# Substitutions in a nanobody against a bacterial cupin domain-containing protein

The target is a bacterial cupin domain-containing protein.

Target sequence: MSAGGQAQFHSQSGLPRGWTRSDLSRWYRTPQPELGRRLIIARNPATHGARQTSQEASVTDTTNPPAQGQILRPSELPTISRAKGVVTQPLVHSDRGSTSLTIGISTFQPGAVIPLHTHNVEEAITILEGEAIAIMNGQETTVRPYDTTFVPPGVPHHFRNDSSSEMRFLWTYGGAHVTRTYVETGQTVEHLSREDRRIAGAPDA

Starting nanobody, numbered sequentially along the chain: QVQLVESGGGLVQAGGSLRLSCAASGSLSGVRSYGWYRQAPGKQRELVAAIFVRDYILYADSVKGRFTLSRDNAKNTVYLQMNSLKPEDTAVYYCNVNPKDGYWGQGTQVTVSS

All structures and binding outcomes here are predictions drawn from modelled interfaces, not measurements.

## F52L/N98T

The candidate F52L/N98T underperforms the starting design in silico by a wide margin. In the starting binder, F52 in CDR2 rests against target P156 and V183, while N98 in CDR3 hydrogen-bonds to target T118 and T181. With the aromatic ring and the amide both gone, no reliable binding mode emerges. Either loss could be responsible, and neither substitution is kept.

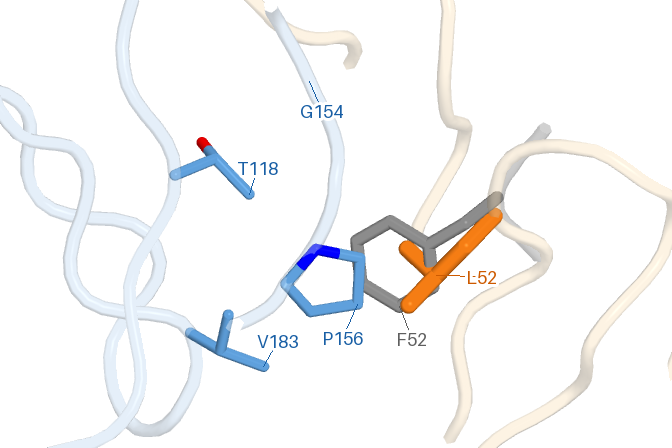
F52L overlaid on the earlier pose, with the old side chain gray, the new one orange and target T118, G154, P156 and V183 blue. The close-ups each come from a single predicted structure, whose polar contacts are dashed; the text counts only contacts that most of the models share.

## F52N/K100G

F52N/K100G is predicted to bind more weakly than the starting design. Asparagine puts a small polar group where the phenyl ring met the nonpolar side chains of target P156 and V183, and glycine removes a CDR3 lysine that only grazes target T188. The candidate cannot be placed with confidence. Position 52 has more contact to lose and seems the likelier cause, though the pair does not isolate it.

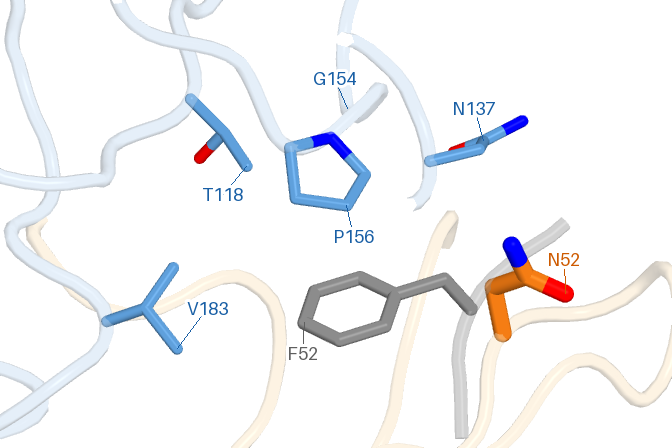
F52N overlaid on the earlier pose, near target T118, P156 and V183.

## F52Y/L58P

F52Y/L58P comes out far behind the starting design in the prediction. Tyrosine adds a hydroxyl to the ring facing target P156 and V183, while proline replaces a CDR2 leucine at the fringe of target L116 and V183. The resulting pose is uncertain. A buried hydroxyl could be costly, or proline could distort the binder's backbone.

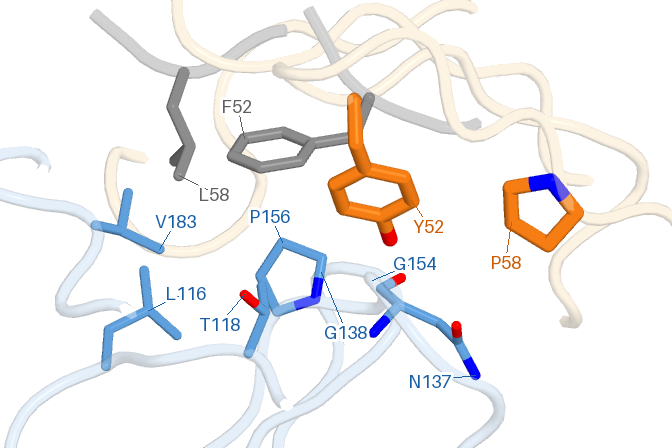
F52Y/L58P with target L116, T118, P156 and V183.

## F52L

On its own, F52L is predicted to be strongly deleterious, so the starting design remains the best design so far. Leucine is still hydrophobic, yet the model finds no convincing complex. Nonpolar character alone thus appears insufficient against target P156 and V183, which may need the broad, flat face of a ring. This substitution would be enough to account for the F52L/N98T result.

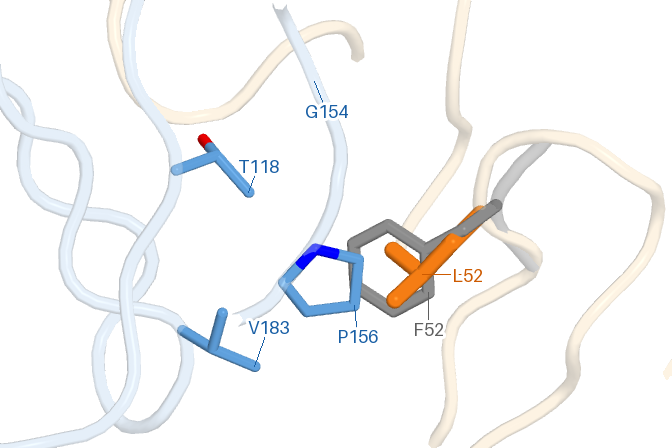
F52L overlaid on the earlier pose, beside target T118, G154, P156 and V183.

## R32L

R32L outperforms the starting design in silico and becomes the best design so far. The CDR1 arginine lies against target P153 and G154; leucine keeps those contacts and also reaches target N120. Elsewhere, binder V53 settles against target G154 and V155, and binder N96 gains a hydrogen bond to the backbone of target G186. A compact, uncharged side chain probably suits this proline and glycine surface better and lets neighbouring residues close in.

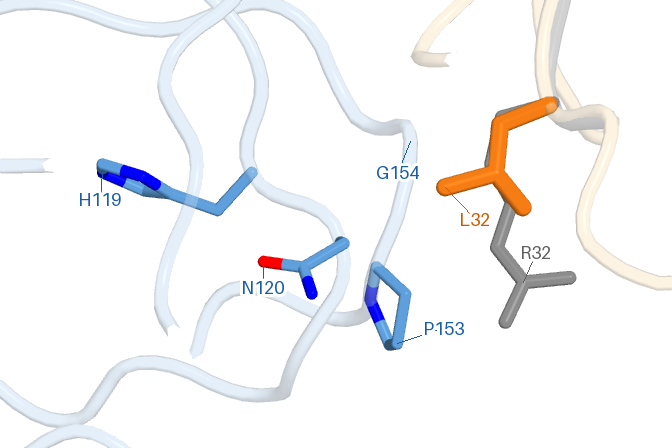
R32L, with the old binder overlaid on the new pose, near target N120, P153 and G154.

## L58N/P99L

Added to the R32L design, L58N/P99L is predicted to be harmful. Asparagine at 58 stays as marginal to target L116 and V183 as leucine was, while replacing P99 in CDR3 removes its contact with target T188. Binder Y56 now leans on target G138 but loses its hydrogen bonds to the backbone of N137 and G138, and the bond from binder N96 to target G186 also goes. The effects spread beyond the substituted sites and cannot be assigned to either one.

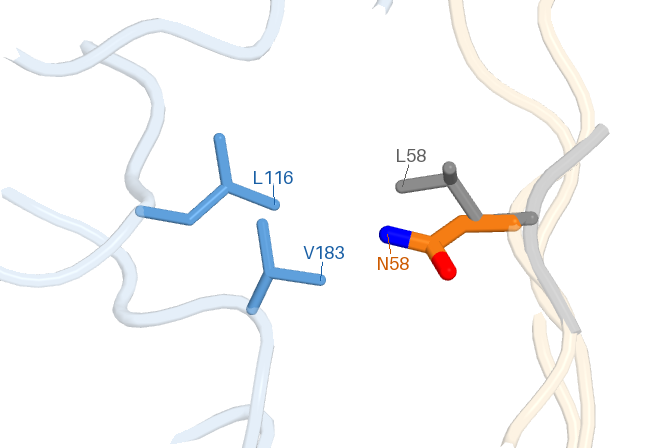
L58N, with the old binder overlaid on the new pose, beside target L116 and V183.

## N98K/D101W

N98K/D101W is predicted to bind much more weakly than the R32L design. In that design, binder N98 sits against target T181 and hydrogen-bonds to T188, which binder D101 only brushes. The candidate has no dependable pose. Both new CDR3 side chains are larger, and together they make the loop more positive, so crowding or charge could be at fault.

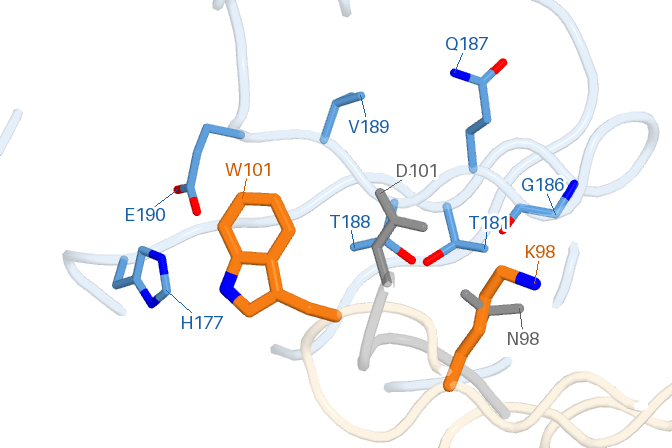
N98K/D101W overlaid on the earlier pose, near target T181, G186, T188 and E190.

## N98D

N98D underperforms the best design so far in silico. Aspartate holds neither of the asparagine's contacts with target T181 and T188. The binder shifts, and its Y37 and N96 lose hydrogen bonds to the backbone of target G186. Because the two side chains are nearly the same size, the likely cause is the added negative charge or the loss of the amide as a hydrogen-bond donor.

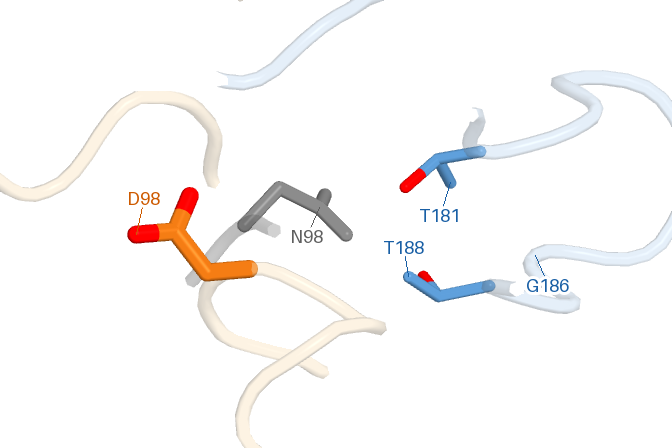
N98D with target T181, G186 and T188.

## F52Y/N98Y

The prediction puts F52Y/N98Y far behind the R32L design. One tyrosine adds a hydroxyl where binder F52 meets target T118, P156 and V183; the other replaces a small amide beside target T181 and T188 with a bulky ring. No trustworthy pose results. Both sites may have little spare room, but their contributions cannot be separated.

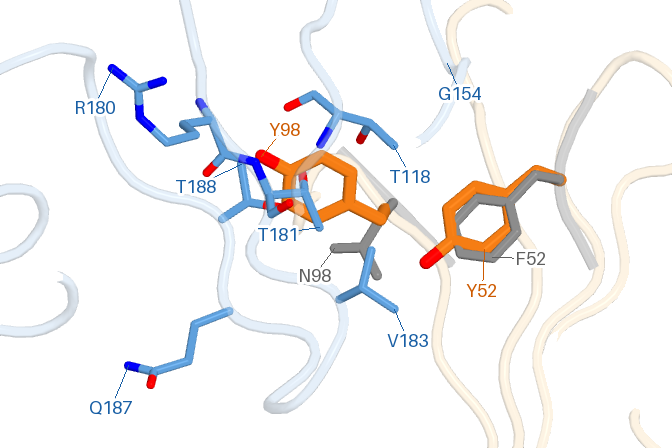
F52Y/N98Y overlaid on the earlier pose, near target T118, T181, V183 and T188.

## D101H

D101H is predicted to be deleterious relative to the best design so far. The CDR3 aspartate makes only glancing contact with target T188, and histidine makes no lasting contact at all. The hydrogen bond from binder N96 to target G186 disappears as well. An indirect effect on loop shape or charge is possible, but the contacts explain little.

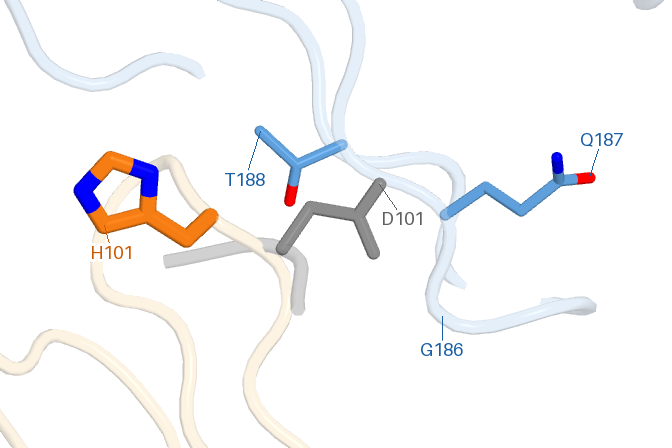
D101H with target G186, Q187 and T188.

## L58M

L58M is predicted to be neutral, leaving the R32L design in place. Where leucine only skims target L116 and V183, the longer, more flexible methionine makes fuller contact with L116 and reaches P156. Binder N96, however, loses its hydrogen bond to the backbone of target G186, and the gain and loss may offset each other.

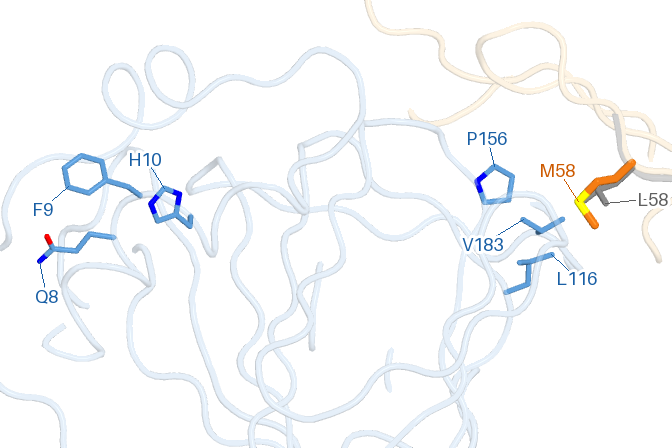
L58M with target L116, P156 and V183.

## Y56S

Y56S is predicted to bind far more weakly than the best design so far. This CDR2 tyrosine hydrogen-bonds to the backbone of target N137 and G138 and lies against N137 and P156. With serine, the model cannot settle on a binding mode. Serine retains a hydroxyl, but it probably lacks the reach for those bonds, and it offers no ring to cover the proline.

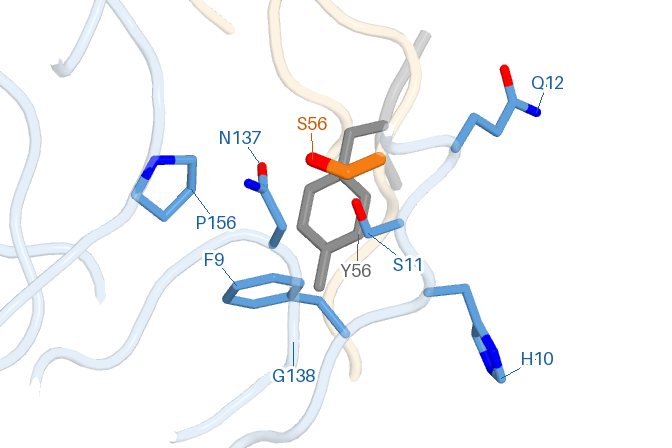
Y56S with target N137, G138 and P156.

## L58I

L58I comes out ahead of the R32L design in the prediction and is carried forward. Isoleucine trades the leucine's faint contacts with target L116 and V183 for packing against P156, and the pose shifts. Methionine also reaches P156 without a benefit, so that contact alone is not the explanation. The branching of isoleucine close to the backbone may help seat CDR2 more favorably.

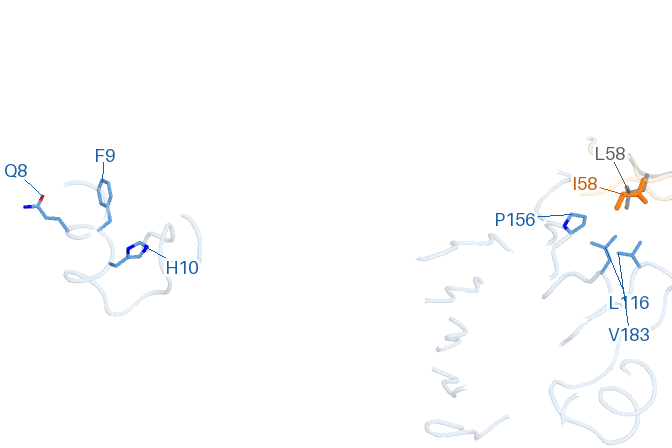
L58I with target L116, P156 and V183.

## S29P

Against R32L/L58I, S29P is predicted to be harmful. Neither serine nor proline at this CDR1 position touches the target consistently. The binder nevertheless moves, and its N96 and N98 lose the hydrogen bonds they make to the backbone of target G186 in the R32L/L58I pose. Proline may restrict CDR1 in a way that disturbs the neighbouring CDR3.

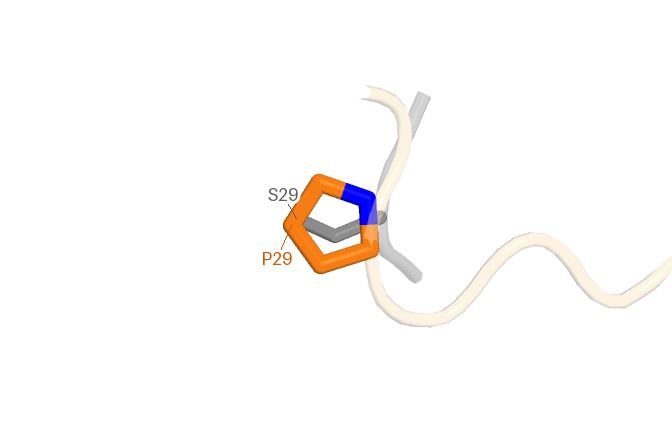
S29P, with no target residue close enough to be drawn.

## K100G/G102S

K100G/G102S is predicted to bind more tightly than R32L/L58I, and both substitutions join the best design so far. Beforehand, neither CDR3 position has a stable contact with the target. Now the backbone of binder G100 hydrogen-bonds to target T179, while binder S102 bonds to the backbone of target G186 and, through both its backbone and side chain, to T188.

The pose shifts too: binder N96 and N98 release target G186, and N98 exchanges its packing against target T181 for a hydrogen bond. Glycine may let the loop turn toward these threonines while serine supplies a matching hydroxyl, but neither is tested alone.

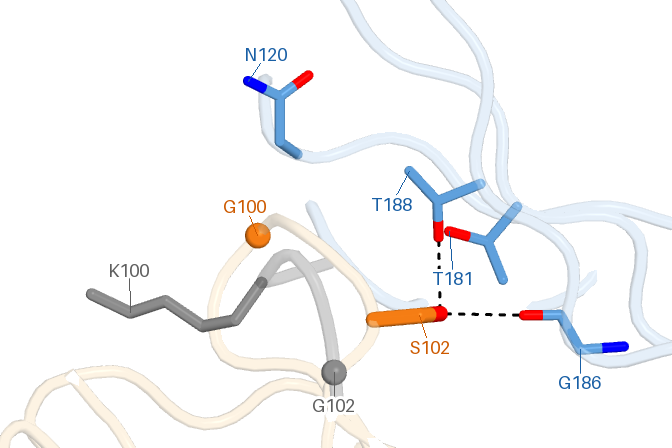
K100G/G102S, with the old binder overlaid on the new pose, near target T181, G186 and T188.

## P99I

P99I is predicted to be harmless but no better than the best design so far, and it is not kept. In the current pose, neither proline nor isoleucine at this CDR3 position engages the target steadily. The backbone hydrogen bond from binder S102 to target T188 is lost without evident cost, suggesting that this particular bond is dispensable.

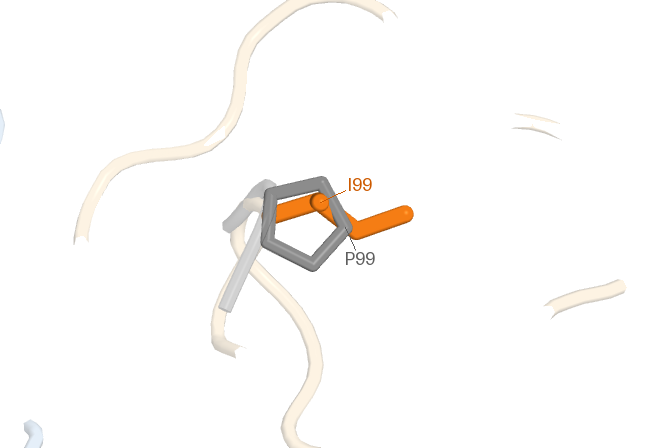
P99I, with no target residue near enough to be shown.

## Y34M

Y34M comes out about level with the best design so far in the prediction and is not adopted. Neither the CDR1 tyrosine nor its replacement makes a persistent contact with the target, which may be why this aromatic ring can be exchanged for a flexible nonpolar chain.

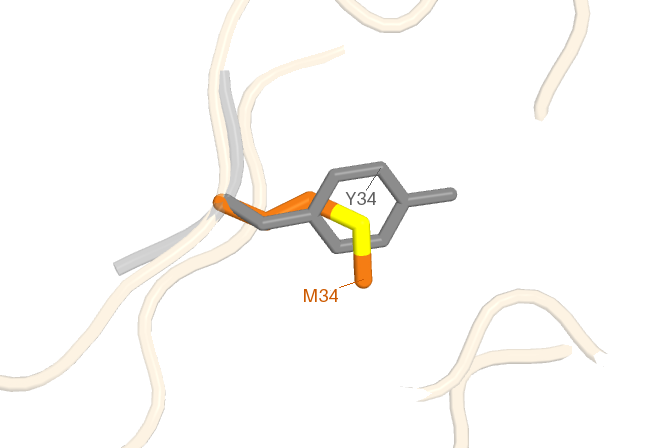
Y34M, with no target residue within drawing range.

## R32L/L58I/K100G/G102S

The best design overall carries R32L/L58I/K100G/G102S. It far outperforms the starting design in silico, and its interface is modelled with confidence.

Final sequence: QVQLVESGGGLVQAGGSLRLSCAASGSLSGVLSYGWYRQAPGKQRELVAAIFVRDYIIYADSVKGRFTLSRDNAKNTVYLQMNSLKPEDTAVYYCNVNPGDSYWGQGTQVTVSS

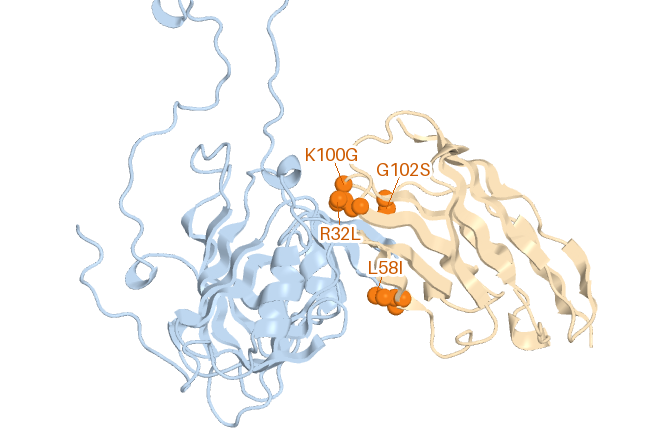
The final complex, with the target pale blue, the binder pale orange and the side chains that differ from the start as orange spheres.

## What the predictions favor

The predictions favor a binder that covers the target's P153 to P156 loop and nearby V183 with nonpolar and aromatic side chains. Binder F52 and Y56 are central: phenylalanine lies against target T118, P156 and V183, and tyrosine combines contact with P156 and hydrogen bonds to the backbone of N137 and G138. Around them, leucine is preferred to arginine at binder position 32, isoleucine is preferred to leucine or methionine at 58, and V53 adds packing.

Along target T179 to T188, the preference is for small, neutral residues that can hydrogen-bond: an amide at binder position 98, and glycine at 100 paired with serine at 102. The binder's framework residues Y37, L47 and W104 also contact target V183 to G186, though no candidate tests them.

The changes to avoid are replacing the rings at binder positions 52 and 56 with smaller side chains, and introducing aspartate at 98, histidine at 101 or proline at 29. Tyrosine at 52, proline or asparagine at 58 and bulky residues at 98 appear only in unfavorable pairs, so the case against them is less certain. Methionine at 34 and isoleucine at 99 are tolerated but bring no predicted gain.